Mutating a Minibinder Against Ribonuclease VapC

The target is ribonuclease VapC from Chloroflexota.

Target sequence: MRVLLNATFVIDYLRAEPAAVQRWRELISSGDEPLLTEIVVCEVRAGVAPIAMDGFLRFIRPIELIQPGPDAALLAGEWRAEARGRGVTLGLADALIAAAAHAVGATVLTRNVRDFSLTPVAVAAY

Starting binder sequence: MLEFFRRLSERQRRRVFMAKEAVEIGRDDAERESGSDRSALIQLLVDVVSDISPDVPFSDESLRAFARYLLGDDDDADAFLEVFRSR

Folding the sequences together gives this model.
Amino acid sequence: MRVLLNATFVIDYLRAEPAAVQRWRELISSGDEPLLTEIVVCEVRAGVAPIAMDGFLRFIRPIELIQPGPDAALLAGEWRAEARGRGVTLGLADALIAAAAHAVGATVLTRNVRDFSLTPVAVAAY
Amino acid sequence: MLEFFRRLSERQRRRVFMAKEAVEIGRDDAERESGSDRSALIQLLVDVVSDISPDVPFSDESLRAFARYLLGDDDDADAFLEVFRSR
């Protein structure tokens, strides 16, 4: 199974939150394929303290980085327009992350499944 | 140890490095916890190598050197080999 890591998961993992650590070990043990986007890396980096930088860089280094490209960006824009038409805000980062995962058939791994409820993307909590 | 990595696909190498990072985080926790966390880290490595092993067979010497590299401890590498071969 291909699993796109949302920023909430990466942050929780770097903080050694038990649920995130356990889910990561299960992912590795099962042979599931973890993925990142540049958007997630950017979001996480913004909150990484200097003392945590080495751990962050070591964590992301072996993980495949997917780039959503213009087709995924257009799809994210469509979902944002649809949400706006219903009077609801779908965040730019969440839309792009969802579109990237959708494009490659991945499940988004997140603390907050409701953040992706305005999109058709497959979502899992930890 | 270099020969071990050369025989792996890119996907297998990535999985090995992800396991290495997970082991290093667990080592920090093990300093605060009982030996049960160390056993879980050894089992994680056994799971990863077991999935790789059918495609790329390894001698006990190579497996021990690999485990020593990832676990950072001779006793843990010996424990890994015992668990890996006992299954």

Nothing here is measured in a laboratory: every structure and every outcome is a computed prediction.

1. Swap in Leu44Phe and the design becomes a far stronger predicted binder. Leu44, in the binder's third helix, rests against target Ile28 and Ser29. Phenylalanine keeps both contacts and also reaches target Arg25, which suggests that the broad ring covers this helical surface better. Binder Ala22 gains a backbone hydrogen bond to the same arginine, and binder Ile25 now meets target Ala16 and Val21. These gains appear to outweigh the loss of binder Arg14's packing against target Glu64 and binder Asp47's hydrogen bond to target Ser29. This variant becomes the baseline.

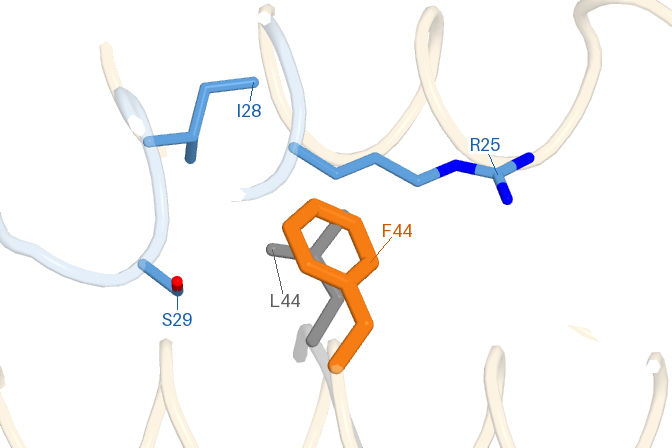
Leu44Phe beside target Arg25, Ile28 and Ser29, with the old side chain gray, the new one orange and target residues blue. Here and below, any dashes link polar atoms that lie close in one sampled model; the text counts only contacts that most of the models share.

2. The Arg15Leu, Leu41Ile and Phe44Gly variant's predicted affinity decreases sharply. In the baseline, binder Arg15 in the second helix hydrogen-bonds to the backbone of target Ile28 and Ser29, while binder Leu41 in the third only grazes target Arg25. A leucine side chain cannot form those bonds, and glycine removes the newly added ring altogether. Either loss could matter, but the variant cannot be placed reliably on the target and its mutations cannot be judged separately. The baseline stands.

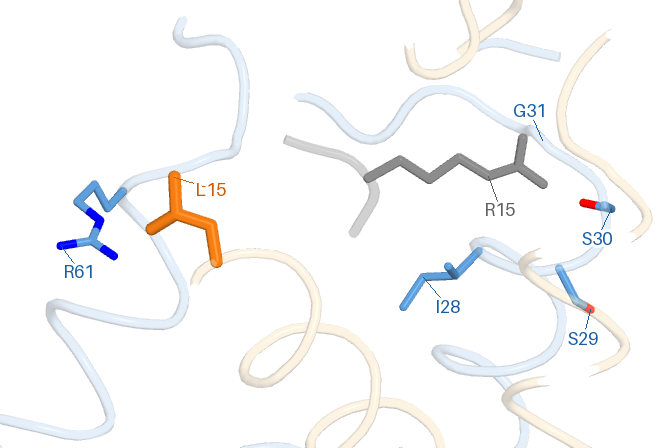
Arg15Leu overlaid on the earlier design's pose, with target Ile28, Ser29, Ser30, Gly31 and Arg61.

3. Relative to the baseline, Ile25His raises predicted affinity. Ile25, in the binder's second helix, lies against target Tyr13, Ala16 and Val21. Histidine trades target Val21 for Leu14 and adds a hydrogen bond to the backbone of Tyr13. The site seems to suit a ring that can both pack and form a polar bond. Binder Arg14 and Glu21 also gain packing against target Glu64 and Phe59, respectively, although binder Ala22 loses its backbone hydrogen bond. His25 joins Phe44 in the baseline.

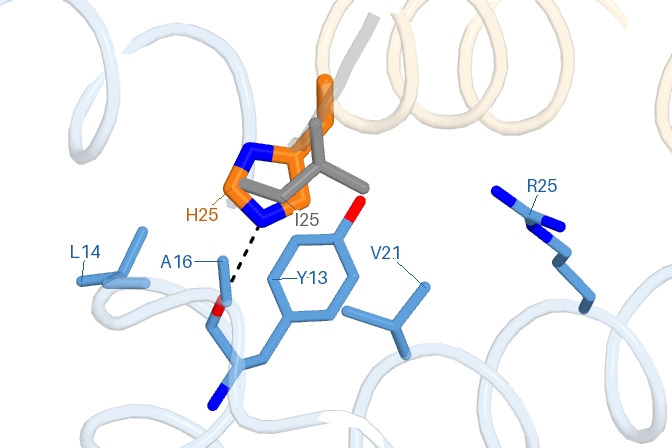
Ile25His with target Tyr13, Leu14, Ala16, Val21 and Arg25.

4. For the Ala22Val variant, predicted affinity falls. Binder Ala22, in the second helix, makes only glancing contact with target Tyr13, Trp24 and Ile28. Valine packs against target Arg25, but the neighboring binder Glu21 loses its hydrogen bond to target Tyr13 and its packing with Tyr13 and Phe59, gaining a salt bridge to target Arg58 instead. The branched side chain may shift the helix enough to unseat its neighbor. Alanine is retained.

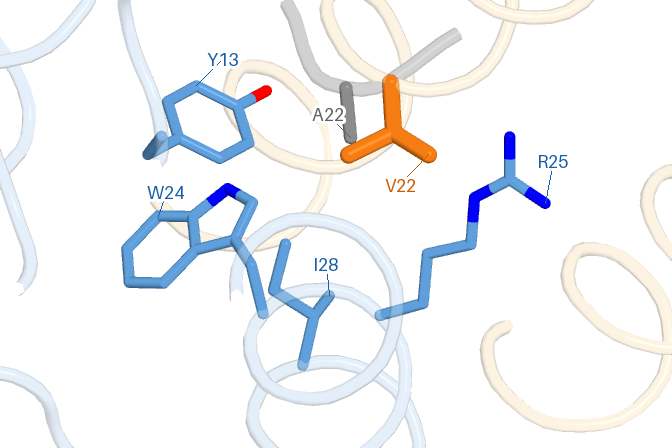
Ala22Val with target Tyr13, Trp24, Arg25 and Ile28.

5. Introduce Glu21Pro and the design is predicted to bind far more weakly. Glu21, in the binder's second helix, hydrogen-bonds to target Tyr13 and lies against both that ring and target Phe59. Proline lacks the carboxylate and also the backbone amide hydrogen that a helix needs, so it probably disturbs both contact and shape. No dependable binding arrangement emerges, and the mutation is dropped.

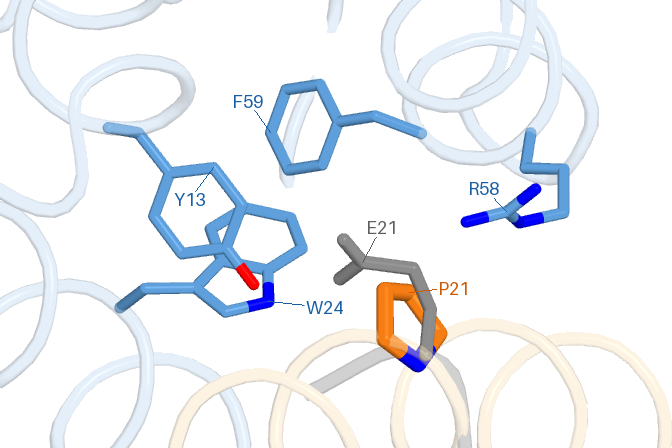
Glu21Pro with target Tyr13, Trp24, Arg58 and Phe59.

6. The Ala19Phe, Glu21Arg and Val48Leu variant's computed affinity decreases greatly. Binder Ala19, in the second helix, just brushes target Ile28, and binder Val48, in the third, sits against target Ile28 and Ser29. Enlarging both may crowd this surface, while arginine at binder position 21 puts a positive charge near target Arg58. The modelled complex is too uncertain to distinguish these explanations. None of the mutations is kept.

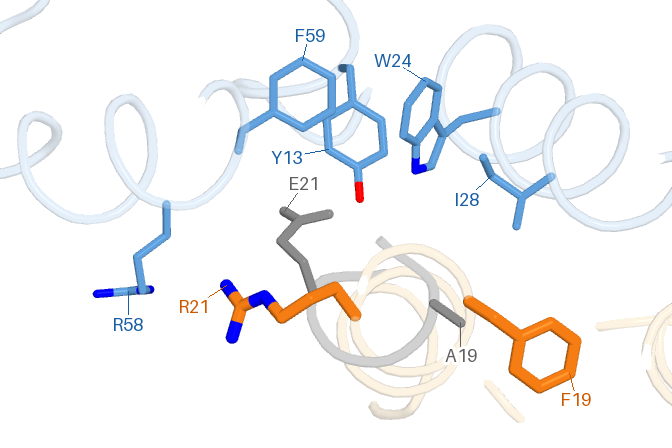
Glu21Arg and Ala19Phe with target Tyr13, Trp24, Ile28, Arg58 and Phe59.

7. Against the baseline, the combination of Arg15Gln, Met18Tyr and Gly26Glu lowers predicted affinity. All three lie in the binder's second helix. Gln15 keeps the hydrogen bond to the backbone of target Ile28 but not that to Ser29. Tyr18 retains methionine's contacts with target Trp24, Ile28, Pro34 and Pro62, reaches Ile63 and bonds to the Pro62 backbone. Glu26 forms a salt bridge with target Arg25, which glycine hardly reaches. Further salt bridges appear elsewhere, yet binder Phe17, His25 and Arg14 lose packing against target Pro62, Leu14 and Glu64, respectively. The new polar contacts may not repay a poorer fit, although no single mutation can be blamed. The baseline is unchanged.

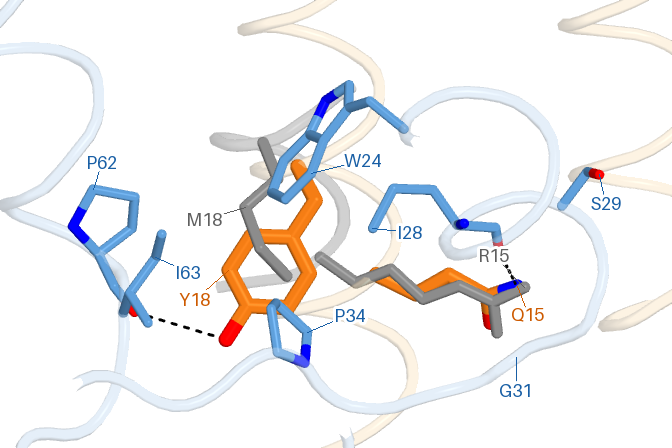
Met18Tyr and Arg15Gln with target Trp24, Ile28, Ser29, Gly31, Pro34, Pro62 and Ile63.

8. For the Arg11Pro, Met18Ser and Gly26Gln variant, expected affinity falls steeply. Proline removes binder Arg11's salt bridge to target Glu33 and may distort the second helix. Serine is small and polar, a poor substitute for methionine on the hydrophobic patch around target Trp24 and Pro62. Glutamine adds bulk near target Arg25. With no trustworthy placement of the binder, the share of each is unknown, and all are discarded.

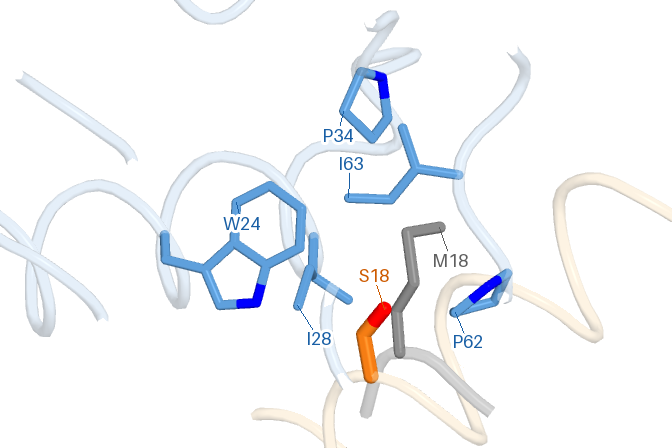
Met18Ser overlaid on the earlier design's pose, with target Trp24, Ile28, Pro34, Pro62 and Ile63.

9. Swap in Arg15Leu alone and the result is a weaker predicted binder. Leucine still touches target Ile28, but gives up arginine's hydrogen bonds to the backbone of target Ile28 and Ser29 and its contact with Gly31. Binder Arg11 also loses its salt bridge, and binder Arg14 its packing against target Glu64. Backbone carbonyls near the end of a helix often lack partners, which may explain why this site prefers a hydrogen-bond donor. Leucine is not carried forward.

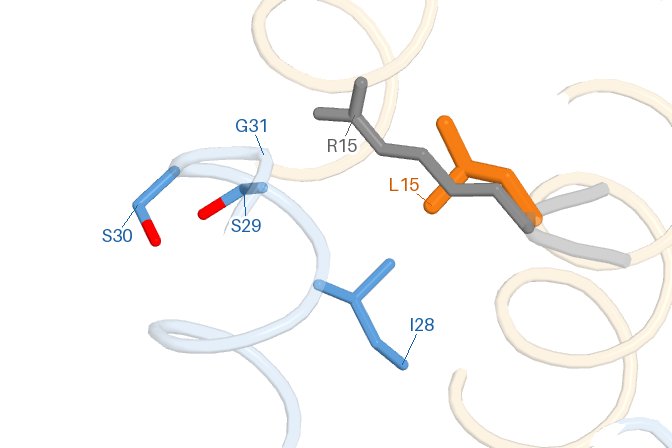
Arg15Leu with target Ile28, Ser29, Ser30 and Gly31.

10. The Arg15Gln, Phe17Leu and Asp28Glu variant's predicted affinity increases. Along the binder's second helix, Gln15 preserves a hydrogen bond to the backbone of target Ile28, and Leu17 takes over phenylalanine's contact with target Pro62. Binder Asp28 has no persistent partner on the target, whereas glutamate, one methylene longer, forms a salt bridge with target Arg58. Binder Glu24 now pairs with that arginine too, and binder Glu21 gains a hydrogen bond to target Trp24. Better charge pairing is a plausible reason for the gain, but no mutation is isolated. All three enter the baseline.

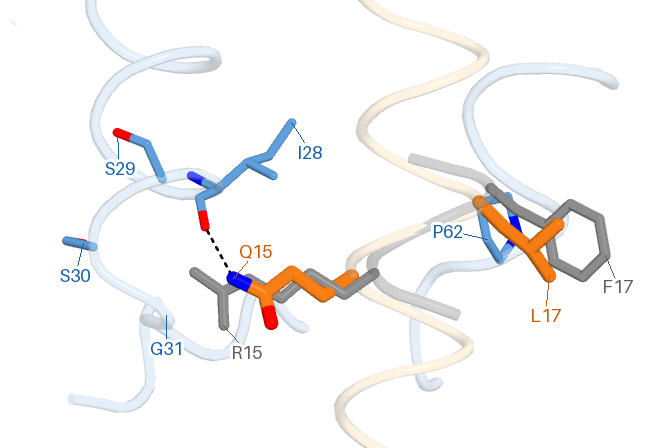
Arg15Gln and Phe17Leu with target Ile28, Ser29, Ser30, Gly31 and Pro62.

11. Compared with this baseline, Phe4Leu greatly lowers predicted affinity. Phe4, in the binder's first helix, has no lasting contact with the target, yet the variant has no well-defined bound position. Interface contacts do not explain this result. The ring may help support the binder's own fold, and it is retained.

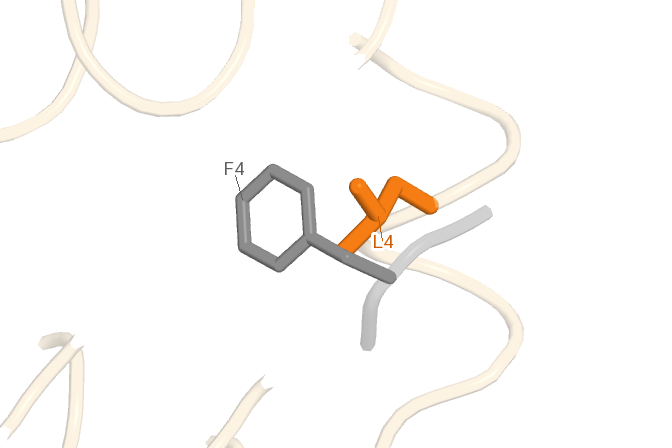
Phe4Leu, with no target residue close enough to be drawn.

12. For the Glu24Asp, Ser53Ala and Tyr69Asp variant, modelled affinity falls far below the baseline. Binder Glu24, in the second helix, lies along target Arg58 and forms a salt bridge that the shorter aspartate may struggle to keep. Binder Ser53 and Tyr69, in the third and fourth helices, do not consistently touch the target, although replacing an aromatic ring with a charge could destabilize the fold. The complex cannot be modelled reliably, so the cause remains open. The variant is set aside.

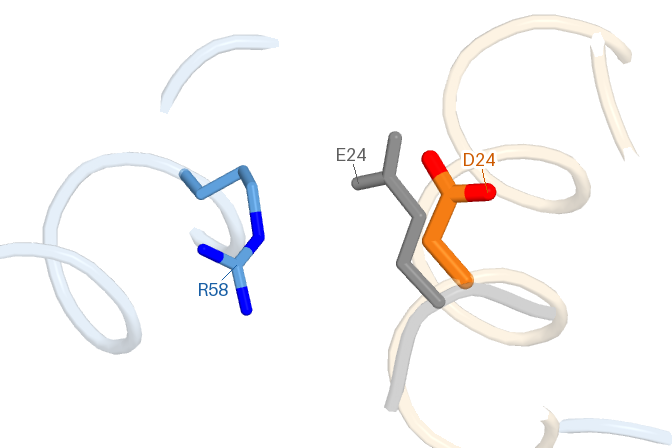
Glu24Asp overlaid on the earlier design's pose, with target Arg58.

13. Put in Ser36Asp and the design is expected to bind much more weakly. Ser36 lies in a binder loop without a regular target partner, and the variant finds no convincing position on the target, so contacts give no direct explanation. The new charge might alter the loop or disturb the adjacent binder Asp37, which forms a salt bridge with target Arg25. Serine stays.

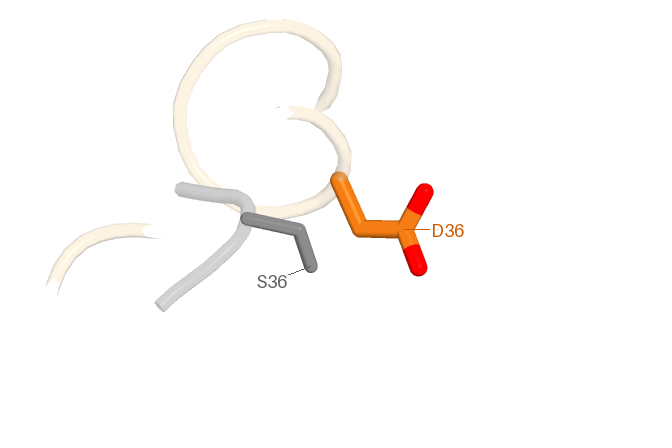
Ser36Asp overlaid on the earlier design's pose, with no target residue close enough to be drawn.

14. The Phe84Tyr variant's predicted affinity decreases sharply. Neither ring, in the binder's fifth helix, makes sustained contact with the target. Even so, binder Arg14 and Gln15 lose their hydrogen bonds to the backbone of target Pro62 and Ile28, with Arg14 packing against Pro62 instead, and binder Glu21 loses its bond to target Tyr13. The added hydroxyl may disturb internal packing and thereby shift the binding helix. The baseline keeps phenylalanine.

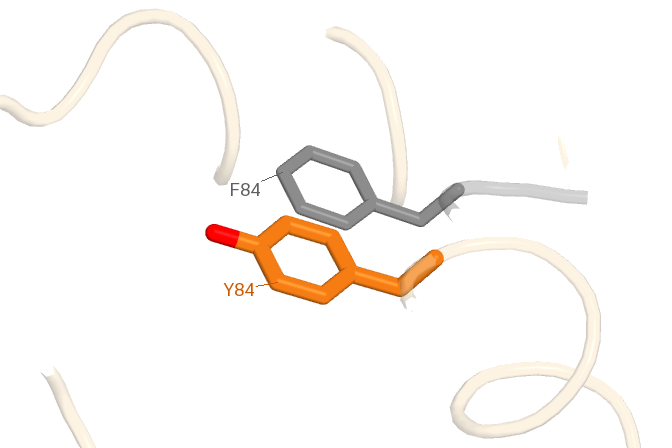
Phe84Tyr, with no target residue close enough to be drawn.

15. Relative to the baseline, Asp47Tyr lowers computed affinity by a wide margin. Binder Asp47, in the third helix, only skims target Ser29, so there is little direct contact to lose. Tyrosine may be too bulky here, but the variant's placement is too uncertain to show a clash. Aspartate remains.

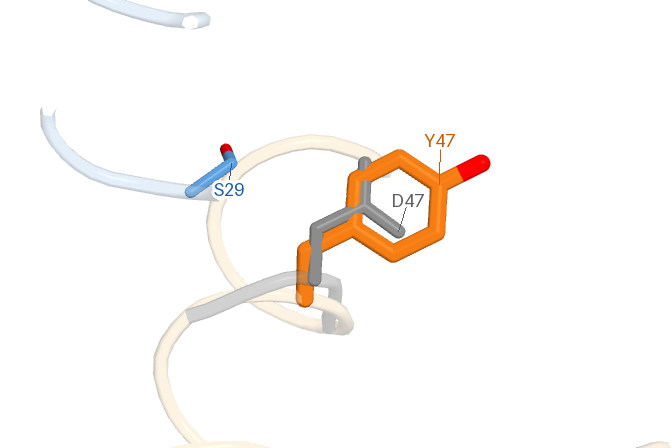
Asp47Tyr with target Ser29.

16. For the Glu21Leu, Glu24Asp and Asp37Pro variant, predicted affinity falls steeply. Binder Leu21 touches target Arg58 and Pro62, but lacks glutamate's hydrogen bonds to target Tyr13 and Trp24 and its packing with Tyr13 and Phe59. Binder Asp24 no longer holds target Arg58, and Pro37, in the binder's third helix, gives up the salt bridge to target Arg25. Binder Glu28 also loses its salt bridge, and binder Arg14 its contacts with target Pro62 and Glu64. The combined loss of this largely polar network probably accounts for the result. The baseline stands.

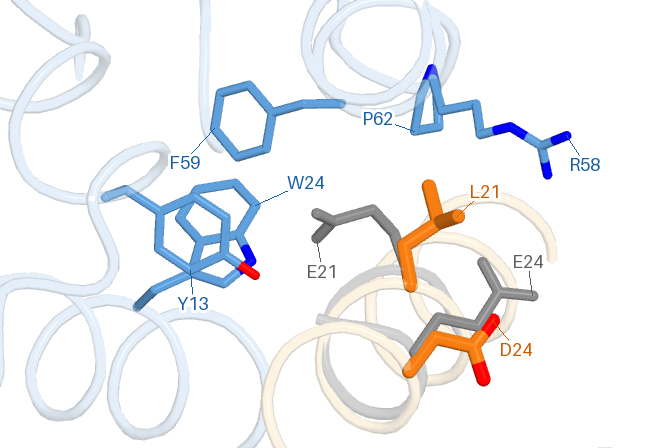
Glu21Leu and Glu24Asp with target Tyr13, Trp24, Arg58, Phe59 and Pro62.

17. Swap in Glu21Lys and the design ends up a far weaker predicted binder. Lysine cannot accept the hydrogen bonds that glutamate receives from target Tyr13 and Trp24, and it brings a like charge toward target Arg58. No reliable complex emerges. Because lysine suits helices and is the only mutation, the result points to the chemistry of the glutamate side chain itself, in keeping with the proline, arginine and leucine variants. Binder Glu21 is kept.

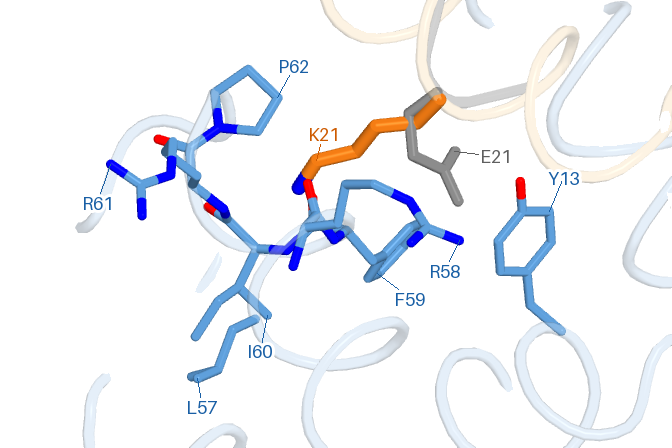
Glu21Lys overlaid on the earlier design's pose, with target Tyr13, Leu57, Arg58, Phe59, Ile60, Arg61 and Pro62.

The best design overall is variant 10, which carries Arg15Gln, Phe17Leu, Ile25His, Asp28Glu and Leu44Phe. It is predicted to bind far better than the starting design, and its interface is modelled with confidence.

Final binder sequence: MLEFFRRLSERQRRQVLMAKEAVEHGREDAERESGSDRSALIQFLVDVVSDISPDVPFSDESLRAFARYLLGDDDDADAFLEVFRSR

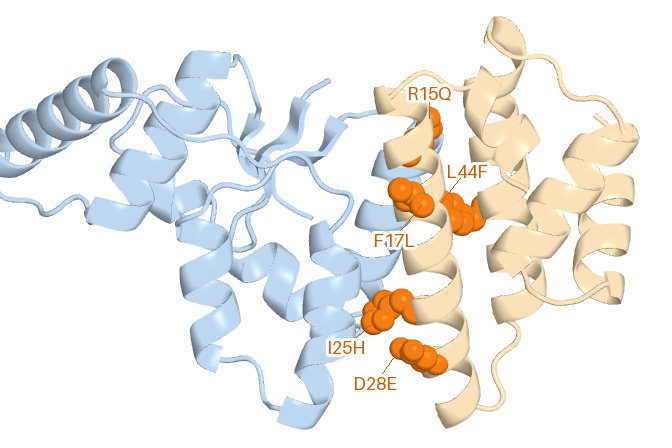
The final complex, with the target pale blue, the binder pale orange and side chains that differ from the start as orange spheres.

Against this target, the predictions favor a binder whose second helix carries most of the interface. Its hydrophobic center is Met18, set against target Trp24, Ile28, Pro34 and Pro62, with a nonpolar neighbor at binder position 17. Around this center they favor glutamate at 21 for target Tyr13 and Trp24, histidine at 25 for the Tyr13 backbone, and glutamates at 24 and 28 for target Arg58. Binder Arg11 pairs with target Glu33, while binder Arg14 and a donor at 15, glutamine or arginine, engage the target backbone. On the third helix they favor phenylalanine at 44, spanning target Arg25, Ile28 and Ser29, supported by binder Asp37, Leu41 and Val48.

The predictions argue against replacing binder Glu21, removing the donor at 15, or adding bulk at 22 or 47. Shrinking residues 18, 24 or 44 also fares poorly, though only tested alongside other mutations. Away from the interface, they favor leaving binder Phe4, Ser36 and Phe84 intact, probably because these residues help hold the binding helices in place.